# Antibody Fv recognition of a putative helix-turn-helix transcription regulator

Target, a putative transcription regulator from Oscillatoriophycideae, or possibly one domain of it: MMSGLKTPSNYYLELVTSFPPRPITNEEELIANQNRINFILDKGLLNEDEKDYLRVFGMLVYEYEEKHKPMPKLEGVDLLKAVMEE

Starting antibody Fv: VH: QVQLVQSGAEVKKPGASVKVSCKVSGYNLFALIVHWVRQAPGKGLEWMGGFPSVFDSAIYAQKFQGRVTMTEDTSTDTAYMELSSLRSEDTAVYYCATSSFFISGSPILDPWGRGTLVTVSS VL: QSALTQPPSASGSPGQSVTISCTGTSSDVGAYGYFSWYQQHPGKAPKLMIYENSKRPSGVPDRFSGSKSGNTASLTVSGLQAEDEADYYCSSRGSSAVTAVFGTGTKVTVL

In silico complex, binder last:
């Protein structure tokens, strides 16, 4: 029993258990989080549990996008140079 | 399909305030950023600020900080932009436009409202 | 305020091509972001023509193409038609993922 904290709804716990929010550290993780977000949004109208769940993901995505500026698409030779320099 | 319906044209005197509305339909407003962009006659597009509904708070362009307030009423899916202390140079068409909050790290504004003409004259 | 510079005008004859440049004027704008392009006819709202440098929304003809090299984005309108006469604006993100920056605008005239 979690003393001193408000008990989450069973549905909120199911959302978290199915796909736990975690810090996003790379592009693959960003895409996975975006796919989960889209899955929830595709249901249509959102209840308050779904909004709260998505707000957590919103914070994670926003933080990642602020700190990990997307690599611009490179065309031709420039793209090859970027890949070769790793 | 997202649709944006803006309030009608307004005529204001210098020193007054104006509040433009933008009703959003056809998609979940929660997943959107509502942007406000103005265009003075014969001039280019000028970004004023954006309201990511997820965060329930605005980010303003520095030029408008202190004079602009952006809000949303989630019961009516309506976004608002209020500009205070109006001057003649605030005469412009004011657009709302939306981007997806969760999908892109760069704002892609689609669709746009039809615009609201605000005329500031004595 | 605009950190994206475009030529003020461009022109071409029907059937020809016009290319519009859009160059970031600071290291924080245009170097690492994706560009969008908007078309605006007189008295109308802007319409998205290109996003993510080169992608076209549904309903935009393939004679509109976009590219990016370094800090410069380009919009090419091939097979120029009378209805392509409009103002064109590039855009990218500003200091945050919410912030948009617009280019100075280019008026395209079809001769």
């Amino acid at each position: 029993m979690m003393s001193g904290l408000k008990t989450p709804s069973n549905y909120y716990l199911e959302l978290v258990t199915s796909f736990p929010p975690r810090p996003i550290t790379n592009e693959e993780e960003l895409i996975a989080n975006q796919n989960r977000i889209n899955f929830i949004l595709d249901k249509g109208l959102l209840n308050e549990d779904e909004k709260d769940y998505l707000r957590v993901f919103g914070m994670l995505v926003y933080e990642y996008e602020e700190k990990h500026k997307p690599m611009p698409k490179l065309e031709g030779v420039d793209l090859l140079k970027a890949v070769m320099e790793e | 399909q997202v649709q944006l319906v803006q309030s009608g044209a307004e005529v204001k005197k210098p020193g007054a305030s104006v509040k433009v509305s933008c009703k959003v339909s056809g998609y979940n407003l929660f997943a959107l950023i509502v942007h406000w962009v103005r265009q003075a006659p014969g001039k280019g597009l000028e970004w004023m600020g954006g309201f990511p509904s997820v965060f329930d708070s605005a980010i303003y362009a520095q030029k408008f900080q202190g004079r602009v307030t952006m809000t949303e009423d989630t019961s009516t899916d309506t976004a608002y932009m209020e500009l205070s202390s109006l001057r003649s140079e605030d005469t412009a068409v004011y657009y709302c436009a939306t981007s997806s909050f969760f999908i892109s790290g760069s704002p892609i504004l689609d669709p746009w409202g039809r615009g609201t003409l605000v005329t500031v004259s004595s | 305020q605009s950190a994206l510079t475009q030529p003020p005008s461009a022109s071409g004859s029907p059937g020809q091509s016009v290319t519009i440049s859009c160059t970031g004027t600071s290291s924080d704008v245009g170097a690492y972001g994706y560009f969008s392009w908007y078309q605006q006819h007189p008295g109308k709202a802007p319409k998205l023509m290109i996003y993510e440098n080169s992608k076209r929304p549904s309903g935009v003809p393939d004679r509109f193409s976009g590219s990016k090299s370094g800090n410069t984005a380009s919009l090419t309108v091939s097979g120029l038609q009378a209805e392509d006469e409009a103002d064109y604006y590039c855009s990218s993100r500003g200091s945050s993922a919410v912030t948009a920056v617009f280019g100075t605008g280019t008026k395209v005239t079809v001769l």

The heavy chain meets a largely helical surface running from Gln34 to Tyr62, while the light chain lies against Glu65, Glu66 and the loop around Pro70. Antibody residues carry the prefix H: or L: and are numbered sequentially along each chain; target residues have no prefix. All structures and binding changes described here come from computation, not experiment. Each step is built on, and compared with, the best design so far.

1. H:Gly105Asn adds a side chain in CDR-H3, where glycine only grazes Glu65. Predicted binding is essentially unchanged, and the edit is not kept. The asparagine rests against Glu65 and Pro70, but H:Phe102 loses contact with Gly58, which may cancel any gain.

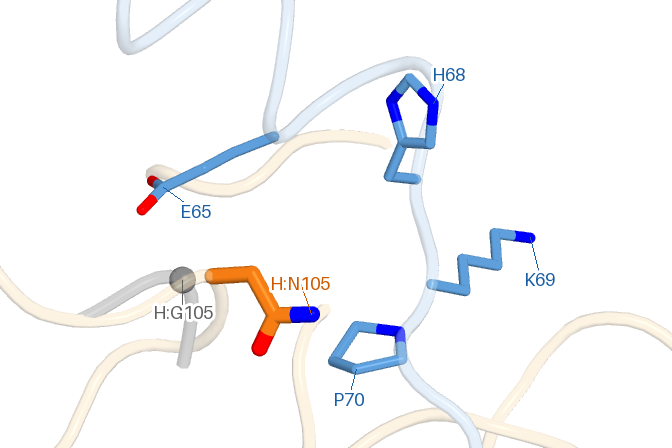
H:Gly105Asn near Glu65, His68 and Pro70, with the old side chain gray, the new one orange and target residues blue. The close-ups each come from a single predicted structure, whose polar contacts are dashed; a bond that most other predictions lack is treated as absent in the text.

2. H:Phe55Gly/H:Ile103Leu/L:Tyr34Glu alters a ring lying on Gly58, Met59 and Tyr62, a residue whose backbone hydrogen-bonds to Gln34, and a tyrosine on Pro70. The variant is predicted to bind worse. It has no reliable binding geometry. Removing two aromatic rings is a plausible cause, though the edits cannot be separated.

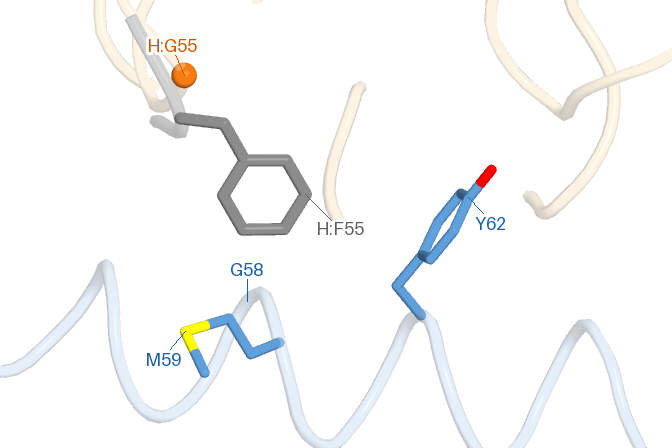
H:Phe55Gly beside Gly58, Met59 and Tyr62.

3. H:Val54Ala/H:Phe55Leu/L:Tyr32Phe changes the residues touching Arg55, the Gly58/Met59/Tyr62 patch and Lys69, respectively. This combination comes out behind in the prediction. Alanine hardly reaches Arg55, leucine keeps Met59 and Tyr62 but misses Gly58, and L:Phe32 merely brushes Pro70. New contacts from L:Tyr34 to Lys73 and L:Val98 to Tyr62 apparently do not make up for the looser fit.

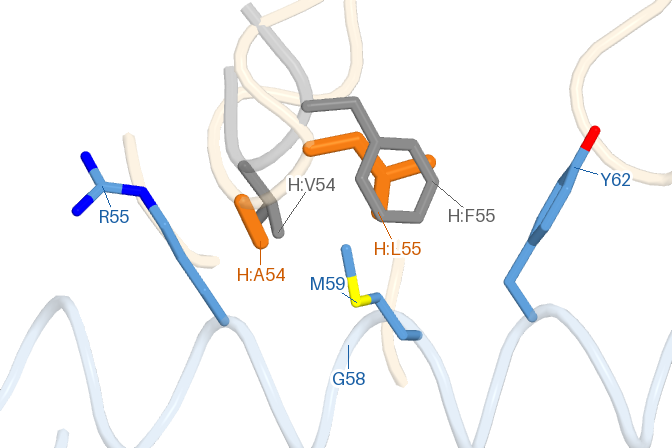
H:Val54Ala/H:Phe55Leu with Arg55, Gly58, Met59 and Tyr62.

4. H:Phe30Trp enlarges the CDR-H1 ring that sits against Lys51, Leu54 and Arg55. The edit is predicted to weaken binding, and the complex can no longer be placed with confidence. Leucine and the aliphatic stems of lysine and arginine offer a nonpolar bed, but the larger indole may not fit it.

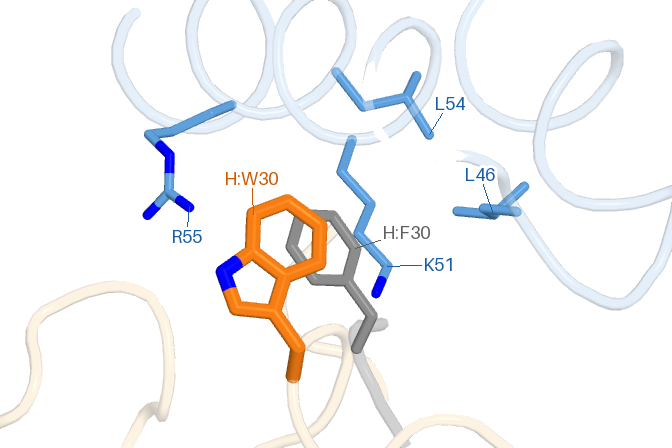
H:Phe30Trp among Leu46, Lys51, Leu54 and Arg55.

5. H:Val54Asp/H:Ile103Gln puts polar side chains in place of the valine on Arg55 and the isoleucine whose backbone bonds to Gln34. The pair is predicted to bind far worse. No dependable arrangement emerges, so there is no evidence of an aspartate pairing with Arg55. The cost of stripping water from polar groups at either position could explain the loss.

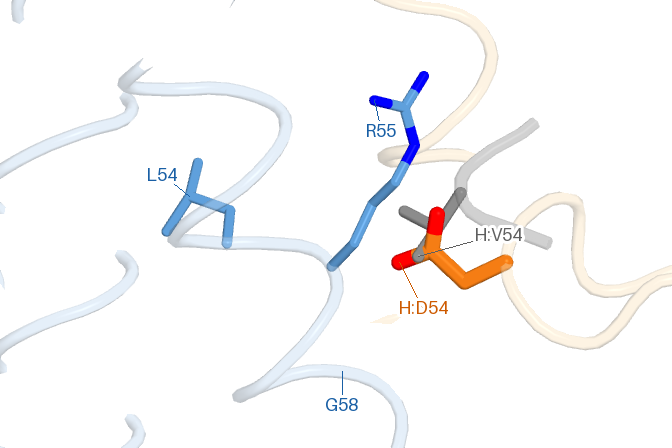
H:Val54Asp near Leu54, Arg55 and Gly58.

6. H:Phe55Val/L:Ser96Ile replaces the ring on Gly58, Met59 and Tyr62, along with a CDR-L3 serine at the fringe of Tyr62 and Glu66. The prediction puts this design behind. The antibody shifts, and neither new residue holds a steady contact. H:Asn28 picks up Leu41, but H:Phe101 leaves Tyr62 and L:Arg93 loses its hydrogen bond to Glu65. Valine may be too short to cover the patch.

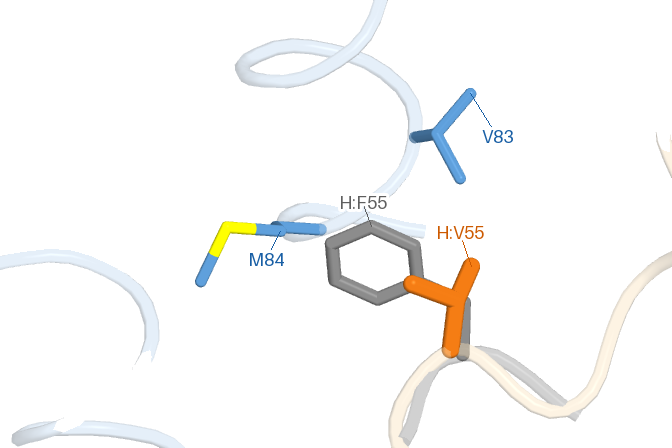
H:Phe55Val, with the old binder laid onto the new pose and Val83 and Met84 drawn.

7. H:Phe30Asn/L:Tyr34Trp changes the ring on Lys51, Leu54 and Arg55 and the ring on Pro70. Predicted binding weakens sharply, and the position of the antibody becomes uncertain. A small amide is probably a poor substitute on that nonpolar bed, although tryptophan could also crowd the proline loop.

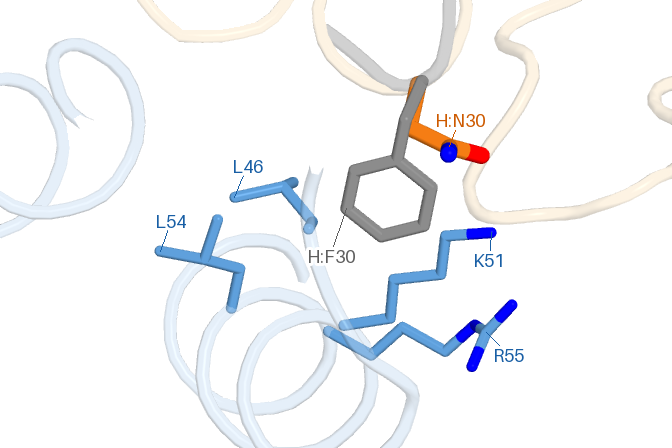
H:Phe30Asn laid onto the earlier design's pose, beside Leu46, Lys51, Leu54 and Arg55.

8. H:Phe101Gly/L:Lys55Gln removes a CDR-H3 ring touching Gly58 and Tyr62 and replaces a lysine with no steady target contact. The variant comes out about level in the prediction and is set aside. H:Gly101 hydrogen-bonds to Tyr62 through its backbone, while the glutamine finds no lasting partner. This ring seems dispensable, perhaps because the new bond compensates.

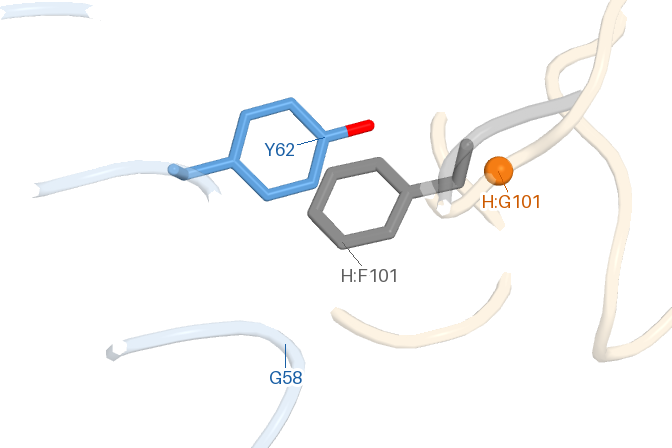
H:Phe101Gly next to Gly58 and Tyr62.

9. H:Phe102Ala trims the neighboring ring, which contacts Ile37 and Gly58 while its backbone bonds to Gln34. The design is predicted to bind worse, with no well-defined placement. Alanine can still offer the backbone bond, so the ring itself probably matters, filling space left open by the absence of a side chain at Gly58.

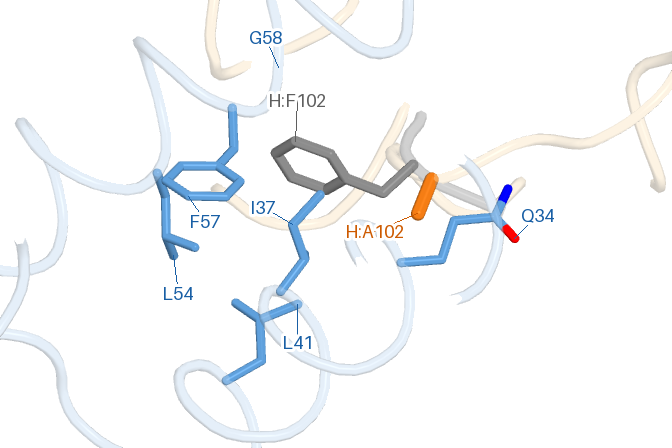
H:Phe102Ala with Gln34, Ile37, Leu41, Leu54 and Gly58.

10. L:Gly33Ser/L:Tyr34Leu/L:Ser96Arg changes a glycine grazing Pro72, the tyrosine on Pro70 and the serine just reaching Tyr62 and Glu66. The variant comes out ahead in the prediction and becomes the best design so far. The antibody settles differently: leucine spans Pro70 and Pro72, L:Arg96 hydrogen-bonds to Tyr62 and forms a salt bridge with Glu66, and L:Ser33 has no steady contact. L:Arg93 and L:Ala97 give up their own bonds to Glu66. Both the nonpolar fit and the new charge pair could contribute.

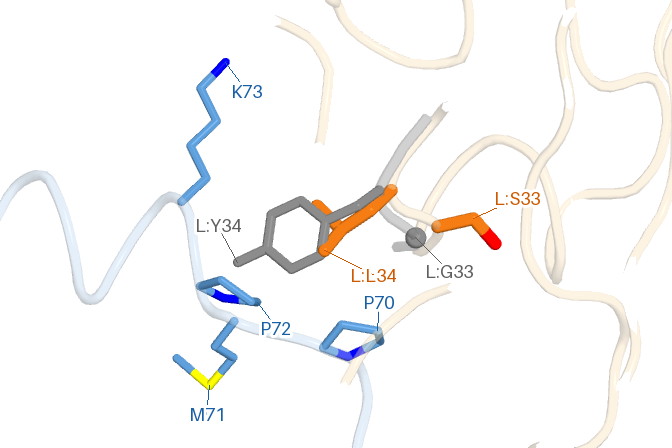
L:Gly33Ser/L:Tyr34Leu along Pro70, Met71, Pro72 and Lys73.

11. L:Leu34Tyr/L:Arg96Asn exchanges the leucine on both prolines and the arginine bonded to Tyr62 and Glu66. These edits are predicted to weaken binding. Tyrosine touches Pro72 and bonds to the Lys73 backbone but misses Pro70, and asparagine barely reaches the arginine's partners. L:Arg93 and L:Ala97 regain Glu66, although L:Arg93 releases Glu65. Since L:Ser33 remains, the earlier gain likely depends on the leucine, the arginine or both.

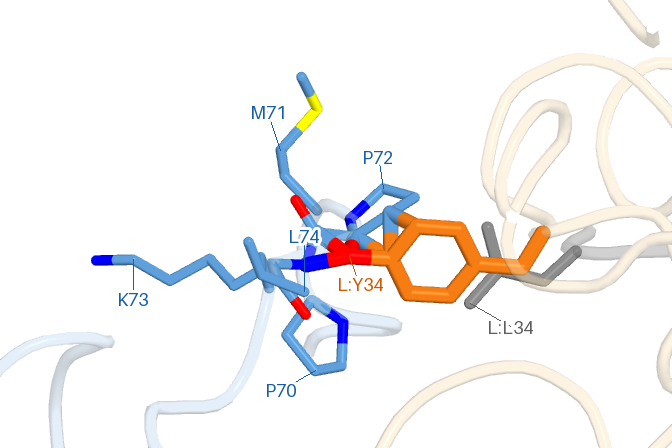
L:Leu34Tyr beside Pro70, Pro72 and Lys73.

12. H:Phe30Glu/L:Leu34Phe replaces the ring that now lies on Leu46 as well as Lys51, Leu54 and Arg55, and the leucine on the prolines. The design falls far behind in the prediction. In a shifted complex, glutamate forms a salt bridge with Lys51 but abandons the other partners, L:Phe34 contacts Met71 and Pro72, and L:Asp28 pairs with Lys69. The added charge pairs seem a poor exchange for the lost nonpolar packing.

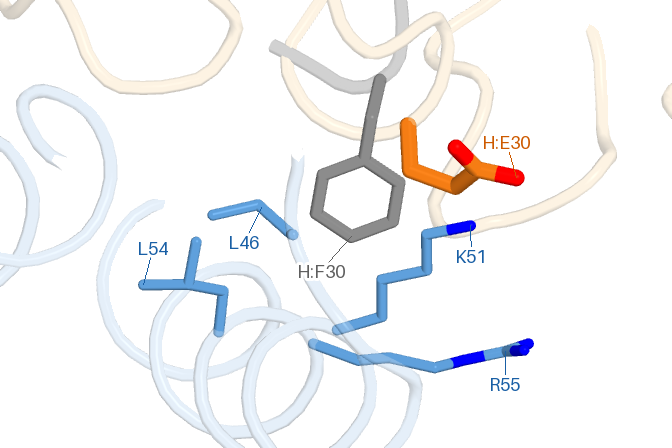
H:Phe30Glu among Leu46, Lys51, Leu54 and Arg55.

13. H:Asn28Leu/H:Gly105Asn alters an asparagine now only skimming Gly44 and Leu46, and a glycine whose backbone now bonds to Glu65. The pair is predicted to bind better and is carried forward. Leucine lies along Gly44, Leu45 and Leu46, a natural match for this hydrophobic loop. H:Asn105 rests on Glu65 and Pro70 and hydrogen-bonds to the backbones of Glu65 and His68. Its neutral showing in step 1 hints that the leucine matters more, but the surrounding design has changed since then.

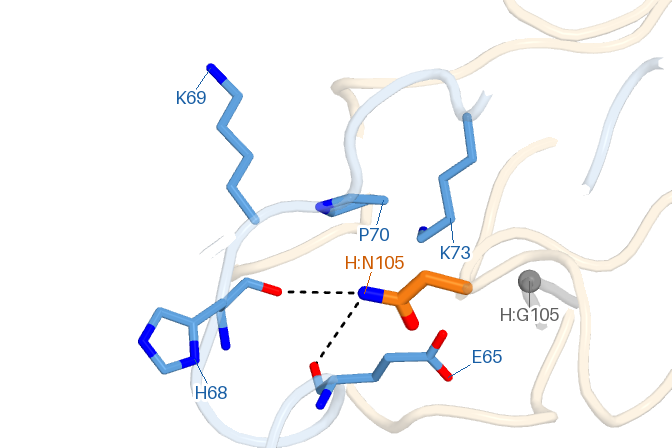
H:Gly105Asn with Glu65, His68, Lys69 and Pro70.

14. H:Phe30Met/L:Tyr51Phe swaps the ring on Leu46, Lys51, Leu54 and Arg55 for a flexible chain and removes the hydroxyl from a framework tyrosine touching Lys81. The result is predicted to bind worse. Methionine keeps all those partners except Leu46, L:Phe51 has no lasting contact, and H:Leu28 slips off Gly44. H:Phe101 and L:Ala97 gain contacts with Tyr62 and Glu66, respectively. Hydrophobicity alone may not suffice at H:30, though the light-chain edit could share the blame.

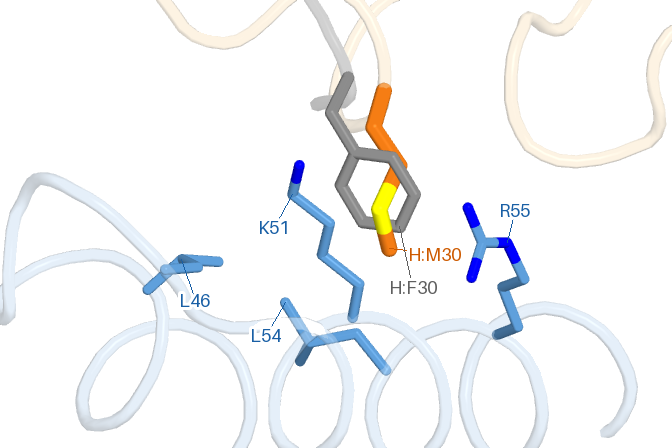
H:Phe30Met against Leu46, Lys51, Leu54 and Arg55.

15. H:Leu28Met/H:Phe55Asp/H:Phe102Tyr changes the leucine on the Gly44 loop, the ring on Gly58, Met59 and Tyr62, and the ring on Ile37, Leu41 and Gly58 whose backbone bonds to Gln34. Binding is predicted to be much weaker, and no trustworthy geometry remains. A charge on the Met59 patch is a likely liability, as is a hydroxyl among nonpolar neighbors at H:102, but neither is tested alone.

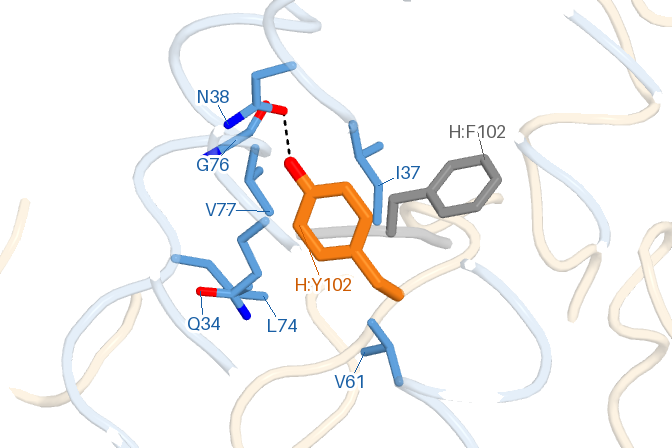
H:Phe102Tyr near Gln34, Ile37, Asn38 and Val61.

16. H:Ile103Leu moves the branch point of a side chain now in only glancing contact with Gln34, Asn38, Lys73 and Val77. The edit is predicted to strengthen binding and is kept. Leucine settles against Gln34 and Asn38, while H:Asn105 loses its hydrogen bonds to Glu65 and His68. A closer shape match probably accounts for the gain, which suggests that the loss in step 2 arose from the accompanying edits.

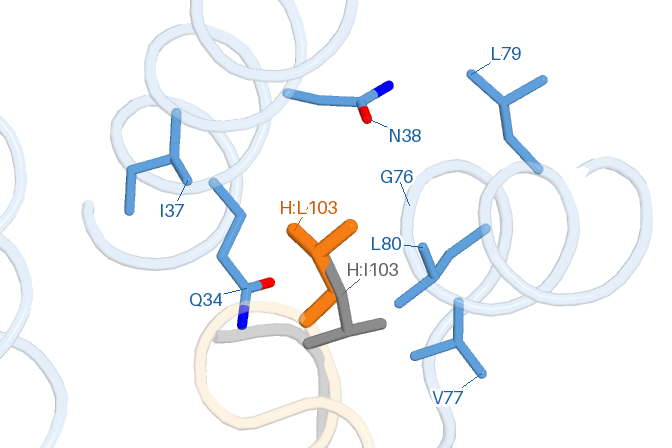
H:Ile103Leu beside Gln34, Ile37, Asn38 and Val77.

The best design overall carries H:Asn28Leu/H:Ile103Leu/H:Gly105Asn and L:Gly33Ser/L:Tyr34Leu/L:Ser96Arg. It is predicted to bind far better than the starting antibody, and its interface is modelled with confidence.

Final sequences: VH: QVQLVQSGAEVKKPGASVKVSCKVSGYLLFALIVHWVRQAPGKGLEWMGGFPSVFDSAIYAQKFQGRVTMTEDTSTDTAYMELSSLRSEDTAVYYCATSSFFLSNSPILDPWGRGTLVTVSS VL: QSALTQPPSASGSPGQSVTISCTGTSSDVGAYSLFSWYQQHPGKAPKLMIYENSKRPSGVPDRFSGSKSGNTASLTVSGLQAEDEADYYCSSRGSRAVTAVFGTGTKVTVL

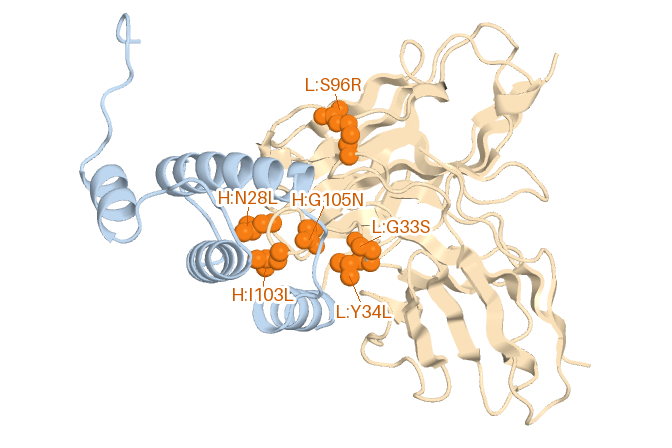
The final complex, with the target pale blue, the binder pale orange and side chains that differ from the start as orange spheres.

The predictions favor a core of phenylalanines on this target's helical face: H:Phe30 against Leu46, Lys51, Leu54 and Arg55, H:Phe55 over Gly58, Met59 and Tyr62, and H:Phe102 against Ile37, Leu54 and Gly58. Every variant replacing one of them comes out behind, although only H:Phe30Trp and H:Phe102Ala are tested alone. The ring at H:101 appears less important.

Around that core, the predictions favor valine at H:54 beside Arg55 and leucines at H:28 on the Gly44 loop, at H:103 against Gln34 and Asn38, and at L:34 along Pro70 to Pro72. Only the H:103 leucine has its benefit isolated. Arginine at L:96 suits Tyr62 and Glu66, while asparagine at H:105 fits against Glu65 and Pro70 without a clear benefit of its own.

The edits to avoid, on this computed evidence, are those that shrink the core rings, enlarge H:30, or put polar groups into the nonpolar contacts. Nearby positive charge is not reason enough for an acidic side chain at H:30 or H:54, where the target's lysine and arginine seem to serve mainly as packing surfaces.